# Substitutions in a minibinder against Bcl-2-like protein 15

The target, Bcl-2-like protein 15 from Characiphysae: MAQKNFEHEISDILCCFFDEPYLDTDSPSDFDPVKIADQLRQLGDHYDETVIQPLMRDVQKAATDQASVAFTKSVDMLCRMWVAERPEVVPEKHLLKATMALSLYVKRNCPDLKNHVRGAIVNIINNRLSNWIMQQGGWEQVSSL

The starting design, a 63-residue minibinder: SHLTPAEKAAAIQRLREELMRRIYEADYRHLAGQPENPNETFADEFERLFDEFDRAVRAVLAQ

The two are predicted to dock like this:
């Protein structure tokens, strides 16, 4: 049941990332979602505003039930540009960077979108990045690559 | 091949610069409410421009 545990980790990390209250549990202390969220904010803070702003305007203009789809397309377009710029970097690193860059944009500029795009963020990380994150040795490893 | 690796890299860099100019123009037109194709989002236009860029890069690499 590692997949259920991983999705719970994503949820805790995203709560910390967005400065939300999260459940304070007595779980083993080798998982530090506050630290991981800080690392992911730093990772997303290296973005070129040239395409992020207009991509996020698409998401802001989307109907509420289409915001998640628009966010995912915007992540994919940003990732595609960065893959082309640095093809020697693995695609999963570009995808993580793009996801966190646009999530940070939501946090700073469009907080009303947070709840409409959270499912897309969880889906991208859980379904497209989980195997790669585990292969790299966990969250701390991928946030520093 | 008739292009050296350095000539290919220079040509690809010029294609990147042209792509970025077209992206800036697309952003300006979308912000003004006057996209080239009225039913296209910015991400739709970006995808089309990027597909054109990819084709041009492949053509340079084939020389």

The target site is mostly helical. Its nonpolar center includes Val51, Pro54, Leu55, Met77 and Met81, bordered by charged residues such as Arg57, Asp58, Lys73 and Arg80. The binder lays two helices across it.

Each trial makes one substitution in the running best, the top-ranked binder so far. All structures here, and all gains, losses and ties, are computed rather than measured.

## The surface around target Val51 and Pro54

Trial 1 introduces p.Asp27Ala, and the predicted effect is favorable for binding. On the binder's first helix, Asp27 rests against target Pro54 and forms a salt bridge with target Arg57. Alanine instead meets target Thr50 and Val51. Other contacts shift too: binder Arg16, Met20 and Ile23 reach target Pro87, Glu85 and Met81, respectively, while binder Leu31 leaves target Arg57. A small, uncharged side chain may let the helix settle more comfortably. The substitution is carried forward.

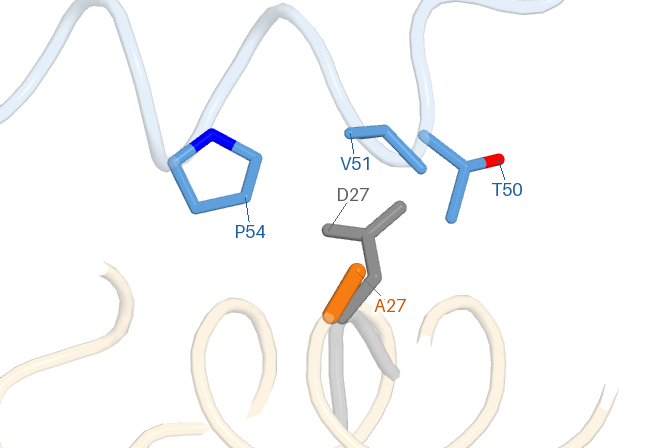
The p.Asp27Ala site, with the old binder overlaid on the new pose, shows the old side chain in gray, the new in orange and target Thr50, Val51 and Pro54 in blue. These views use one predicted model apiece and draw its polar contacts as dashes; the text follows the consensus of the predictions, so the two can differ.

If p.Phe42Leu is introduced, as in trial 2, the computed verdict for binding is no change. Phe42, on the binder's second helix, covers target Val51, Pro54 and Leu55. Leucine gives up the first of these, but its backbone hydrogen-bonds to target Asp58. A smaller hydrophobic residue apparently suffices, though the running best keeps phenylalanine.

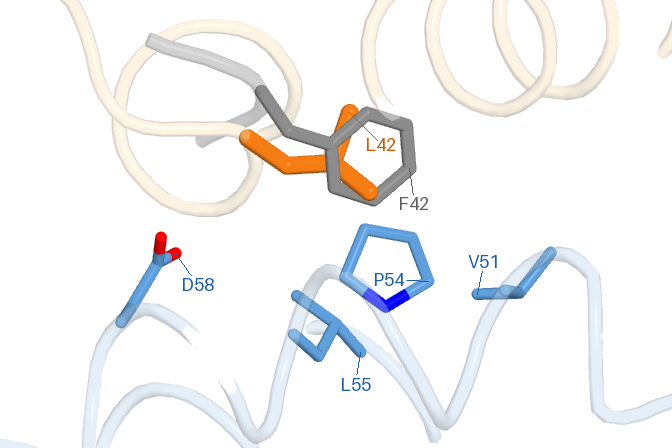
The p.Phe42Leu site with target Val51, Pro54, Leu55 and Asp58.

In trial 3, the modelled p.Tyr24Lys variant looks like neither a better nor a worse binder than the running best. Tyr24, on the binder's first helix, hydrogen-bonds to target Asp48 and lies against it and neighboring Thr50 and Val51. Lysine only grazes the latter two, so the ring's interactions seem dispensable. Tyrosine stays.

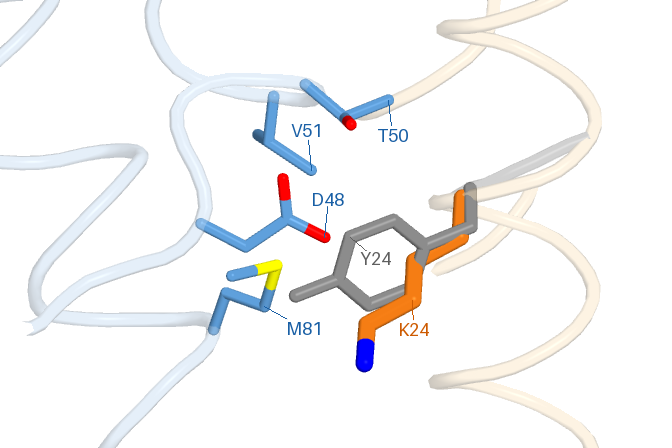
The p.Tyr24Lys site with target Asp48, Thr50, Val51 and Met81.

Trial 4 suggests that p.His30Asp, placed in the running best, is inconsequential for predicted binding. On the binder's first helix, His30 has a backbone hydrogen bond with target Arg57. Aspartate forms a salt bridge with that arginine and touches target Pro54. The cost of stripping water from the charges may cancel their attraction. Histidine is retained.

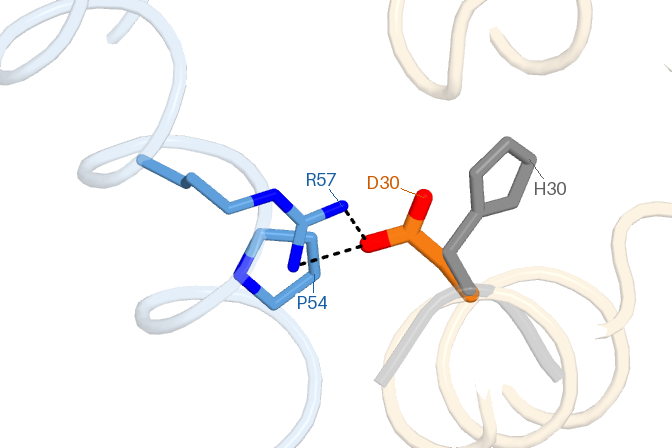
The p.His30Asp site with target Pro54 and Arg57.

## The second helix opposite target Met77 and Arg80

For trial 5, the entry is p.Glu47Asp, and its computed effect on binding is neutral. Binder Glu47 has no lasting partner in the current model, whereas the shorter aspartate pairs with target Arg80. Again an added salt bridge brings no evident benefit, and glutamate stays.

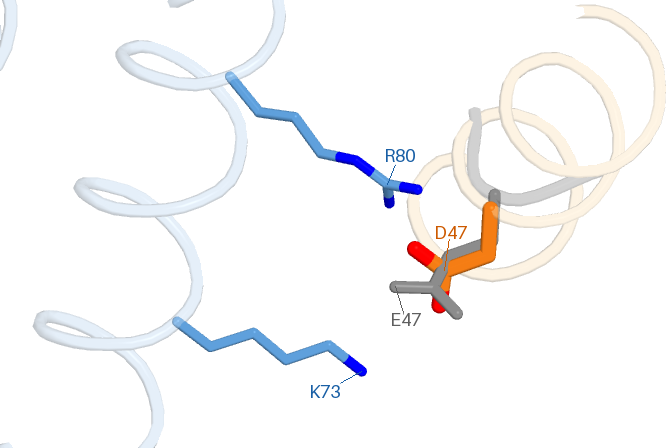
The p.Glu47Asp site with target Lys73 and Arg80.

If p.Phe46Met is introduced in trial 6, the predicted verdict for binding is improvement. Binder Phe46 sits against target Met77 and Met81. Methionine keeps both and extends to target Val51 and Leu55, spanning the nonpolar center. Its flexible chain probably follows this surface better than a rigid ring. Nearby, binder Thr41 and the backbone of binder Phe42 engage target Asp58, although some other packing is lost. Methionine joins the running best.

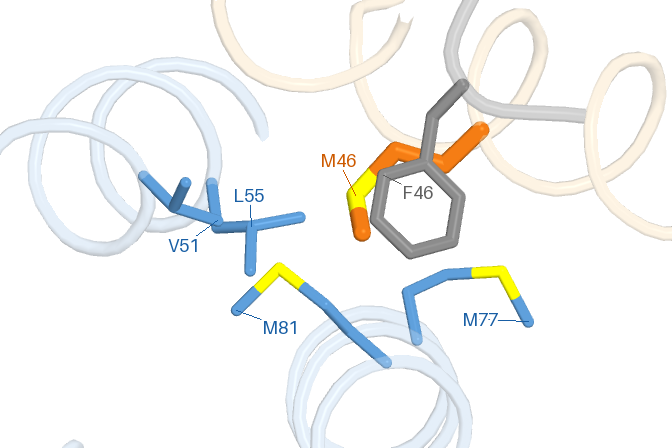
The p.Phe46Met site with target Val51, Leu55, Met77 and Met81.

The p.Phe50Leu variant of trial 7 looks, by prediction, like a better binder than the running best. Binder Phe50 contacts target Met77, Arg80 and Met81, while leucine touches only the arginine. Meanwhile, binder Asp51 gains a salt bridge to that same arginine. Less bulk may ease the fit of the second helix, even with less direct contact. Leucine is carried forward.

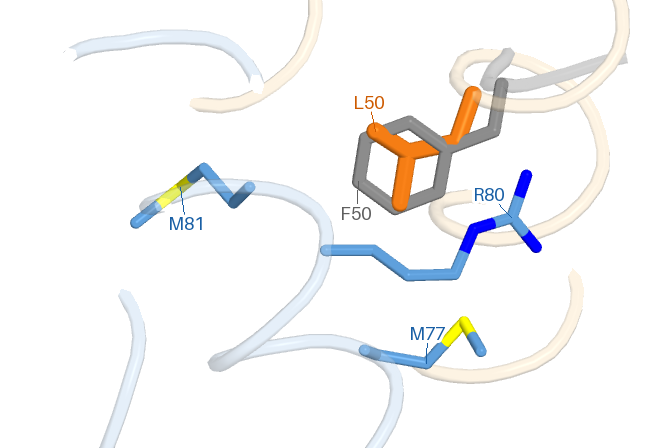
The p.Phe50Leu site with target Met77, Arg80 and Met81.

## The binder's loop and first helix

In trial 8, p.Thr41Ser seems to make no difference to computed binding. Thr41, in the binder's loop, leans on target Asp58, and serine, a methyl group smaller, scarcely reaches it. That contact appears to matter little. Threonine remains.

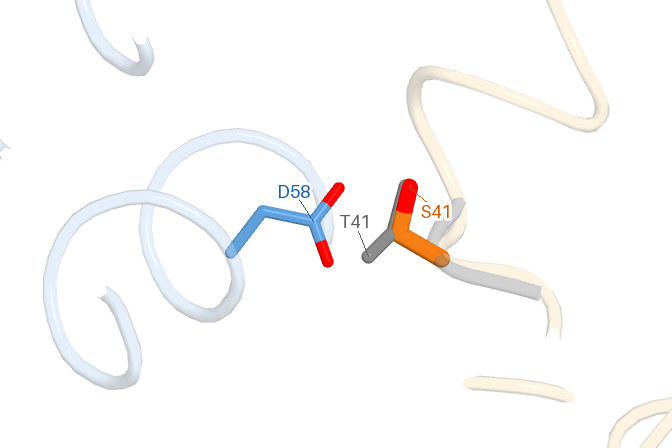
The p.Thr41Ser site with target Asp58.

Trial 9 introduces p.Met20Tyr, with a neutral predicted effect on binding. Binder Met20 lies against target Met81, Ala84 and Glu85. Tyrosine loses the alanine contact but adds hydrogen bonds to target Glu85 and the backbone of target Met81, while binder Arg16 leaves target Pro87. These gains and losses may balance, and methionine stays.

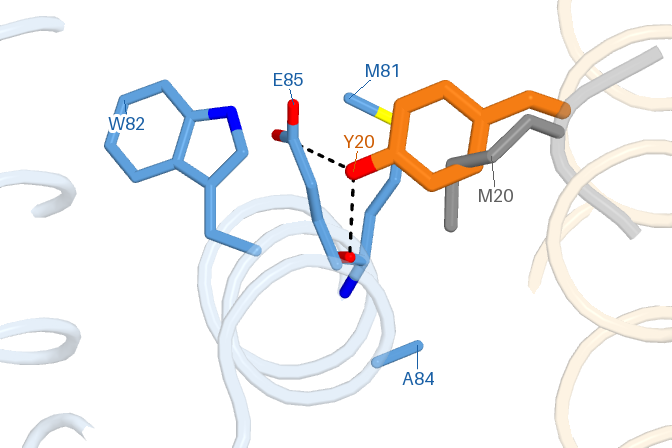
The p.Met20Tyr site with target Met81, Trp82, Ala84 and Glu85.

If p.Tyr28Glu is made in trial 10, the expected verdict for binding is no change. Binder Tyr28 rests on target Thr50, which glutamate only brushes. The ring seems to contribute little, but nothing favors replacing it.

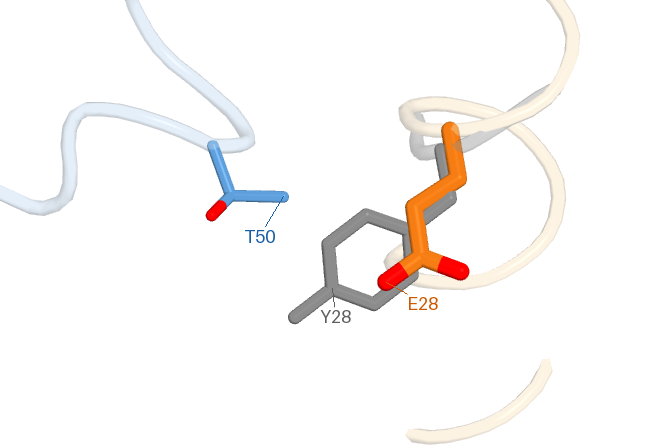
The p.Tyr28Glu site with target Thr50.

## The nonpolar center and its surroundings

In trial 11, the modelled p.Met46Tyr variant looks like a far worse binder than the running best. Like methionine, tyrosine contacts target Val51, Leu55, Met77 and Met81, and it adds a hydrogen bond to the backbone of target Met77. However, binder Ala43 and Asp44 both lose hold of target Lys73. A rigid ring may displace the helix, and the hydrogen bond may not repay burying a hydroxyl. This reading also fits methionine's advantage over phenylalanine. The binder keeps Met46.

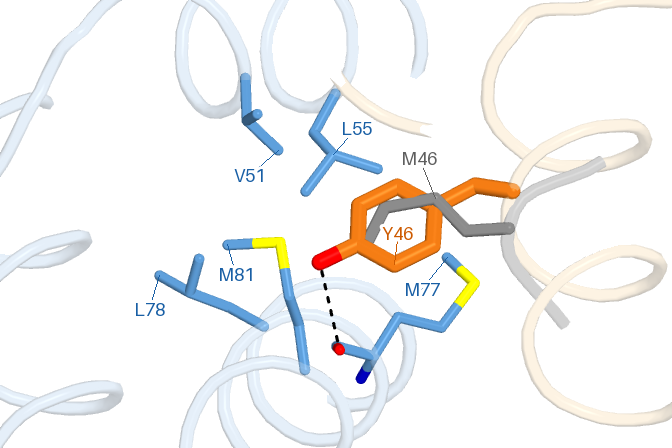
The p.Met46Tyr site with target Val51, Leu55, Met77, Leu78 and Met81.

Placed in the running best in trial 12, p.Tyr28Arg seems inconsequential for predicted binding. The tyrosine's contact with target Thr50 dwindles with arginine, as it does with glutamate. This binder position apparently tolerates either charge, and tyrosine stays.

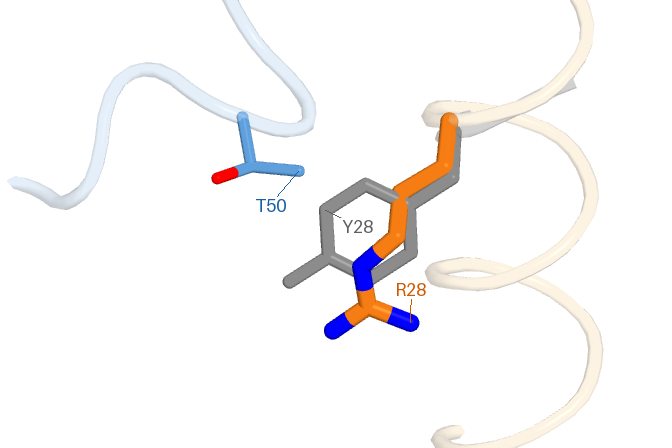
The p.Tyr28Arg site with target Thr50.

For trial 13, the entry is p.Val57Lys, and the computed effect on binding is neutral. Neither side chain makes a persistent target contact from this spot on the binder's second helix, which likely explains the tie. Valine is retained.

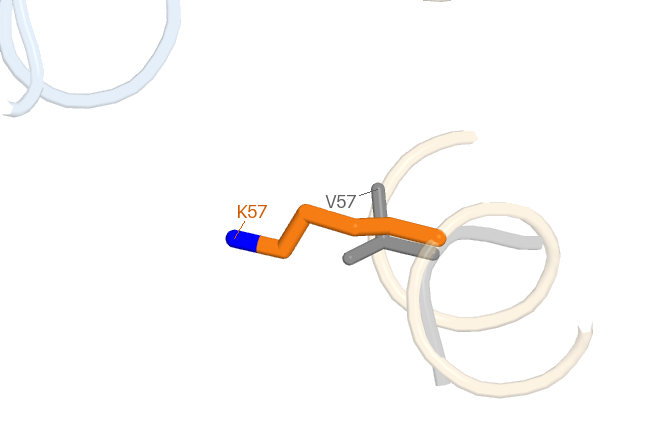
The p.Val57Lys site, with no target residue near enough to draw.

If p.Leu50Ile is introduced in trial 14, binding is predicted to stay about the same. Binder Leu50 touches target Arg80, and isoleucine also reaches target Met81. The two isomers seem to serve equally, consistent with a preference for less bulk than phenylalanine. Leucine remains.

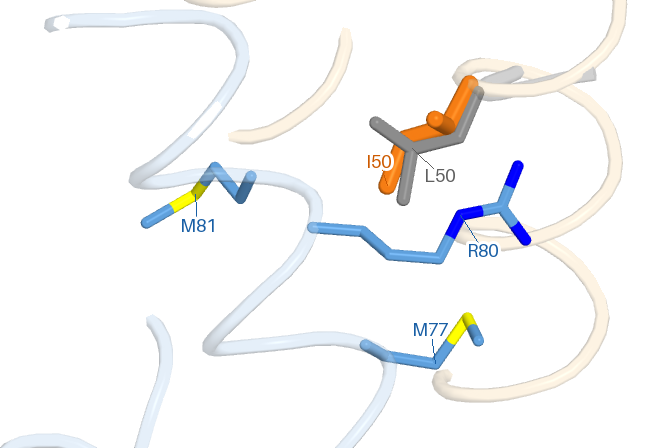
The p.Leu50Ile site with target Met77, Arg80 and Met81.

The p.Glu47Trp variant of trial 15 looks, in the computation, like a worse binder than the running best. Binder Glu47 now forms a salt bridge with target Lys73 and lies against target Met77. Tryptophan touches both but cannot pair with the charge, and binder Ala43 and Asp44 also lose that lysine. New first-helix contacts with target Thr50 and Val51 evidently do not compensate. Since aspartate is tolerated in an earlier background, lost charge, added bulk or both may be responsible. Glutamate stays.

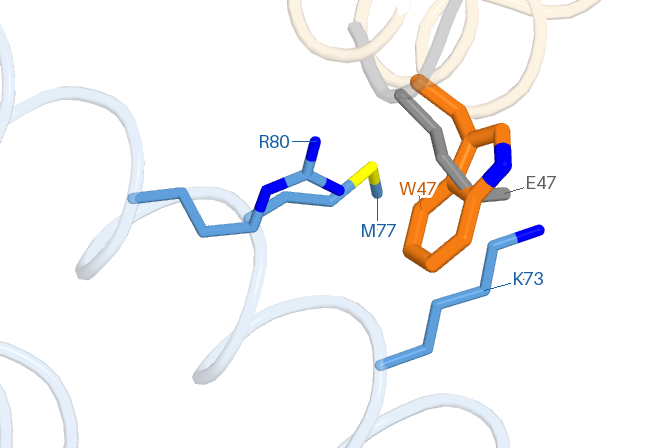
The p.Glu47Trp site with target Lys73, Met77 and Arg80.

In trial 16, p.Arg55Glu appears to leave predicted binding unchanged. On the binder's second helix, neither residue engages the target consistently, so the reversed charge probably goes unfelt. Arginine is kept.

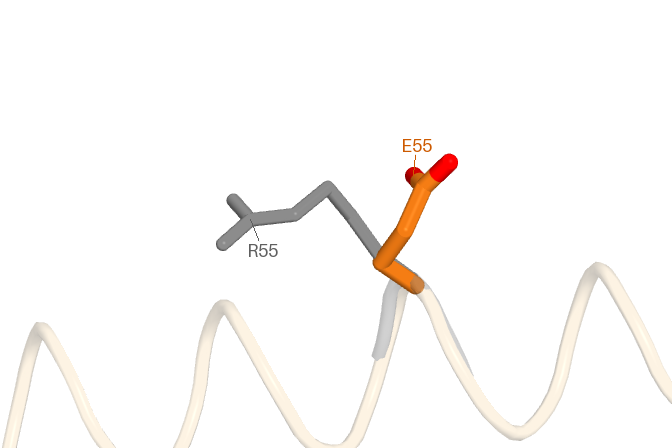
The p.Arg55Glu site, with no target residue near enough to draw.

Trial 17 introduces p.Phe42Ile, and the expected effect on binding is neutral. Isoleucine loses the ring's contact with target Val51 but preserves those with target Pro54 and Leu55, along with the backbone hydrogen bond to target Asp58. Binder Ala27 picks up target Val51. As with leucine, an aliphatic side chain seems adequate, and phenylalanine stays.

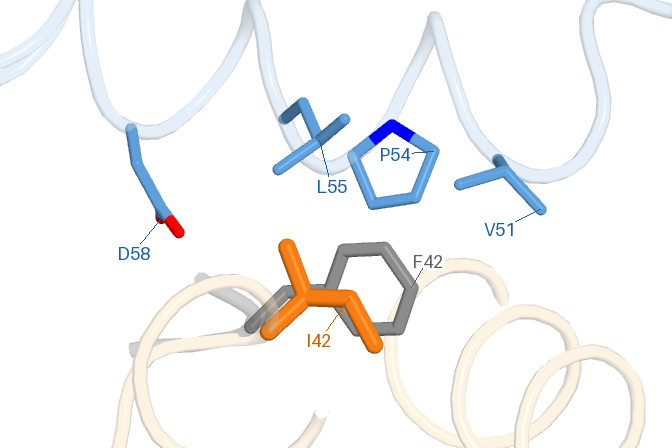
The p.Phe42Ile site with target Val51, Pro54, Leu55 and Asp58.

## The whole interface

The best design overall carries p.Asp27Ala, p.Phe46Met and p.Phe50Leu: SHLTPAEKAAAIQRLREELMRRIYEAAYRHLAGQPENPNETFADEMERLLDEFDRAVRAVLAQ

It is predicted to bind far better than the starting design, and its interface is modelled with confidence.

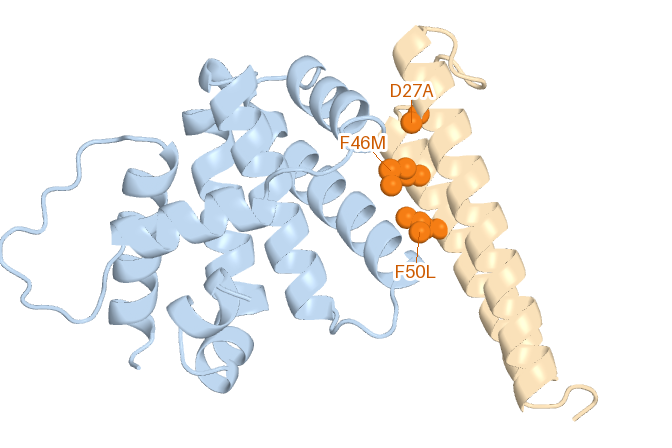
The final complex, with the target in pale blue, the binder in pale orange and the side chains that differ from the start as orange spheres.

The predictions favor a binder whose nonpolar side chains fit the site without excess bulk. Binder position 46 does best with flexible methionine spanning target Val51, Leu55, Met77 and Met81. Position 50 favors leucine or isoleucine beside target Arg80, and position 27 favors alanine over aspartate near target Thr50. Position 42 covers target Pro54 and Leu55 about equally well with phenylalanine, leucine or isoleucine.

Around this center, the favored model pairs binder Asp44 and Glu47 with target Lys73, and binder Asp51 and Asp54 with target Arg80, although only position 47 of these is varied. Binder Arg16 and Met20 cover target Ala84 and Glu85. Binder positions 20, 24, 28, 30, 41, 55 and 57 tolerate the substitutions tried, and extra polar contacts alone promise no gain. The predictions argue against aromatic rings at binder positions 46, 47 and 50, above all tyrosine at 46.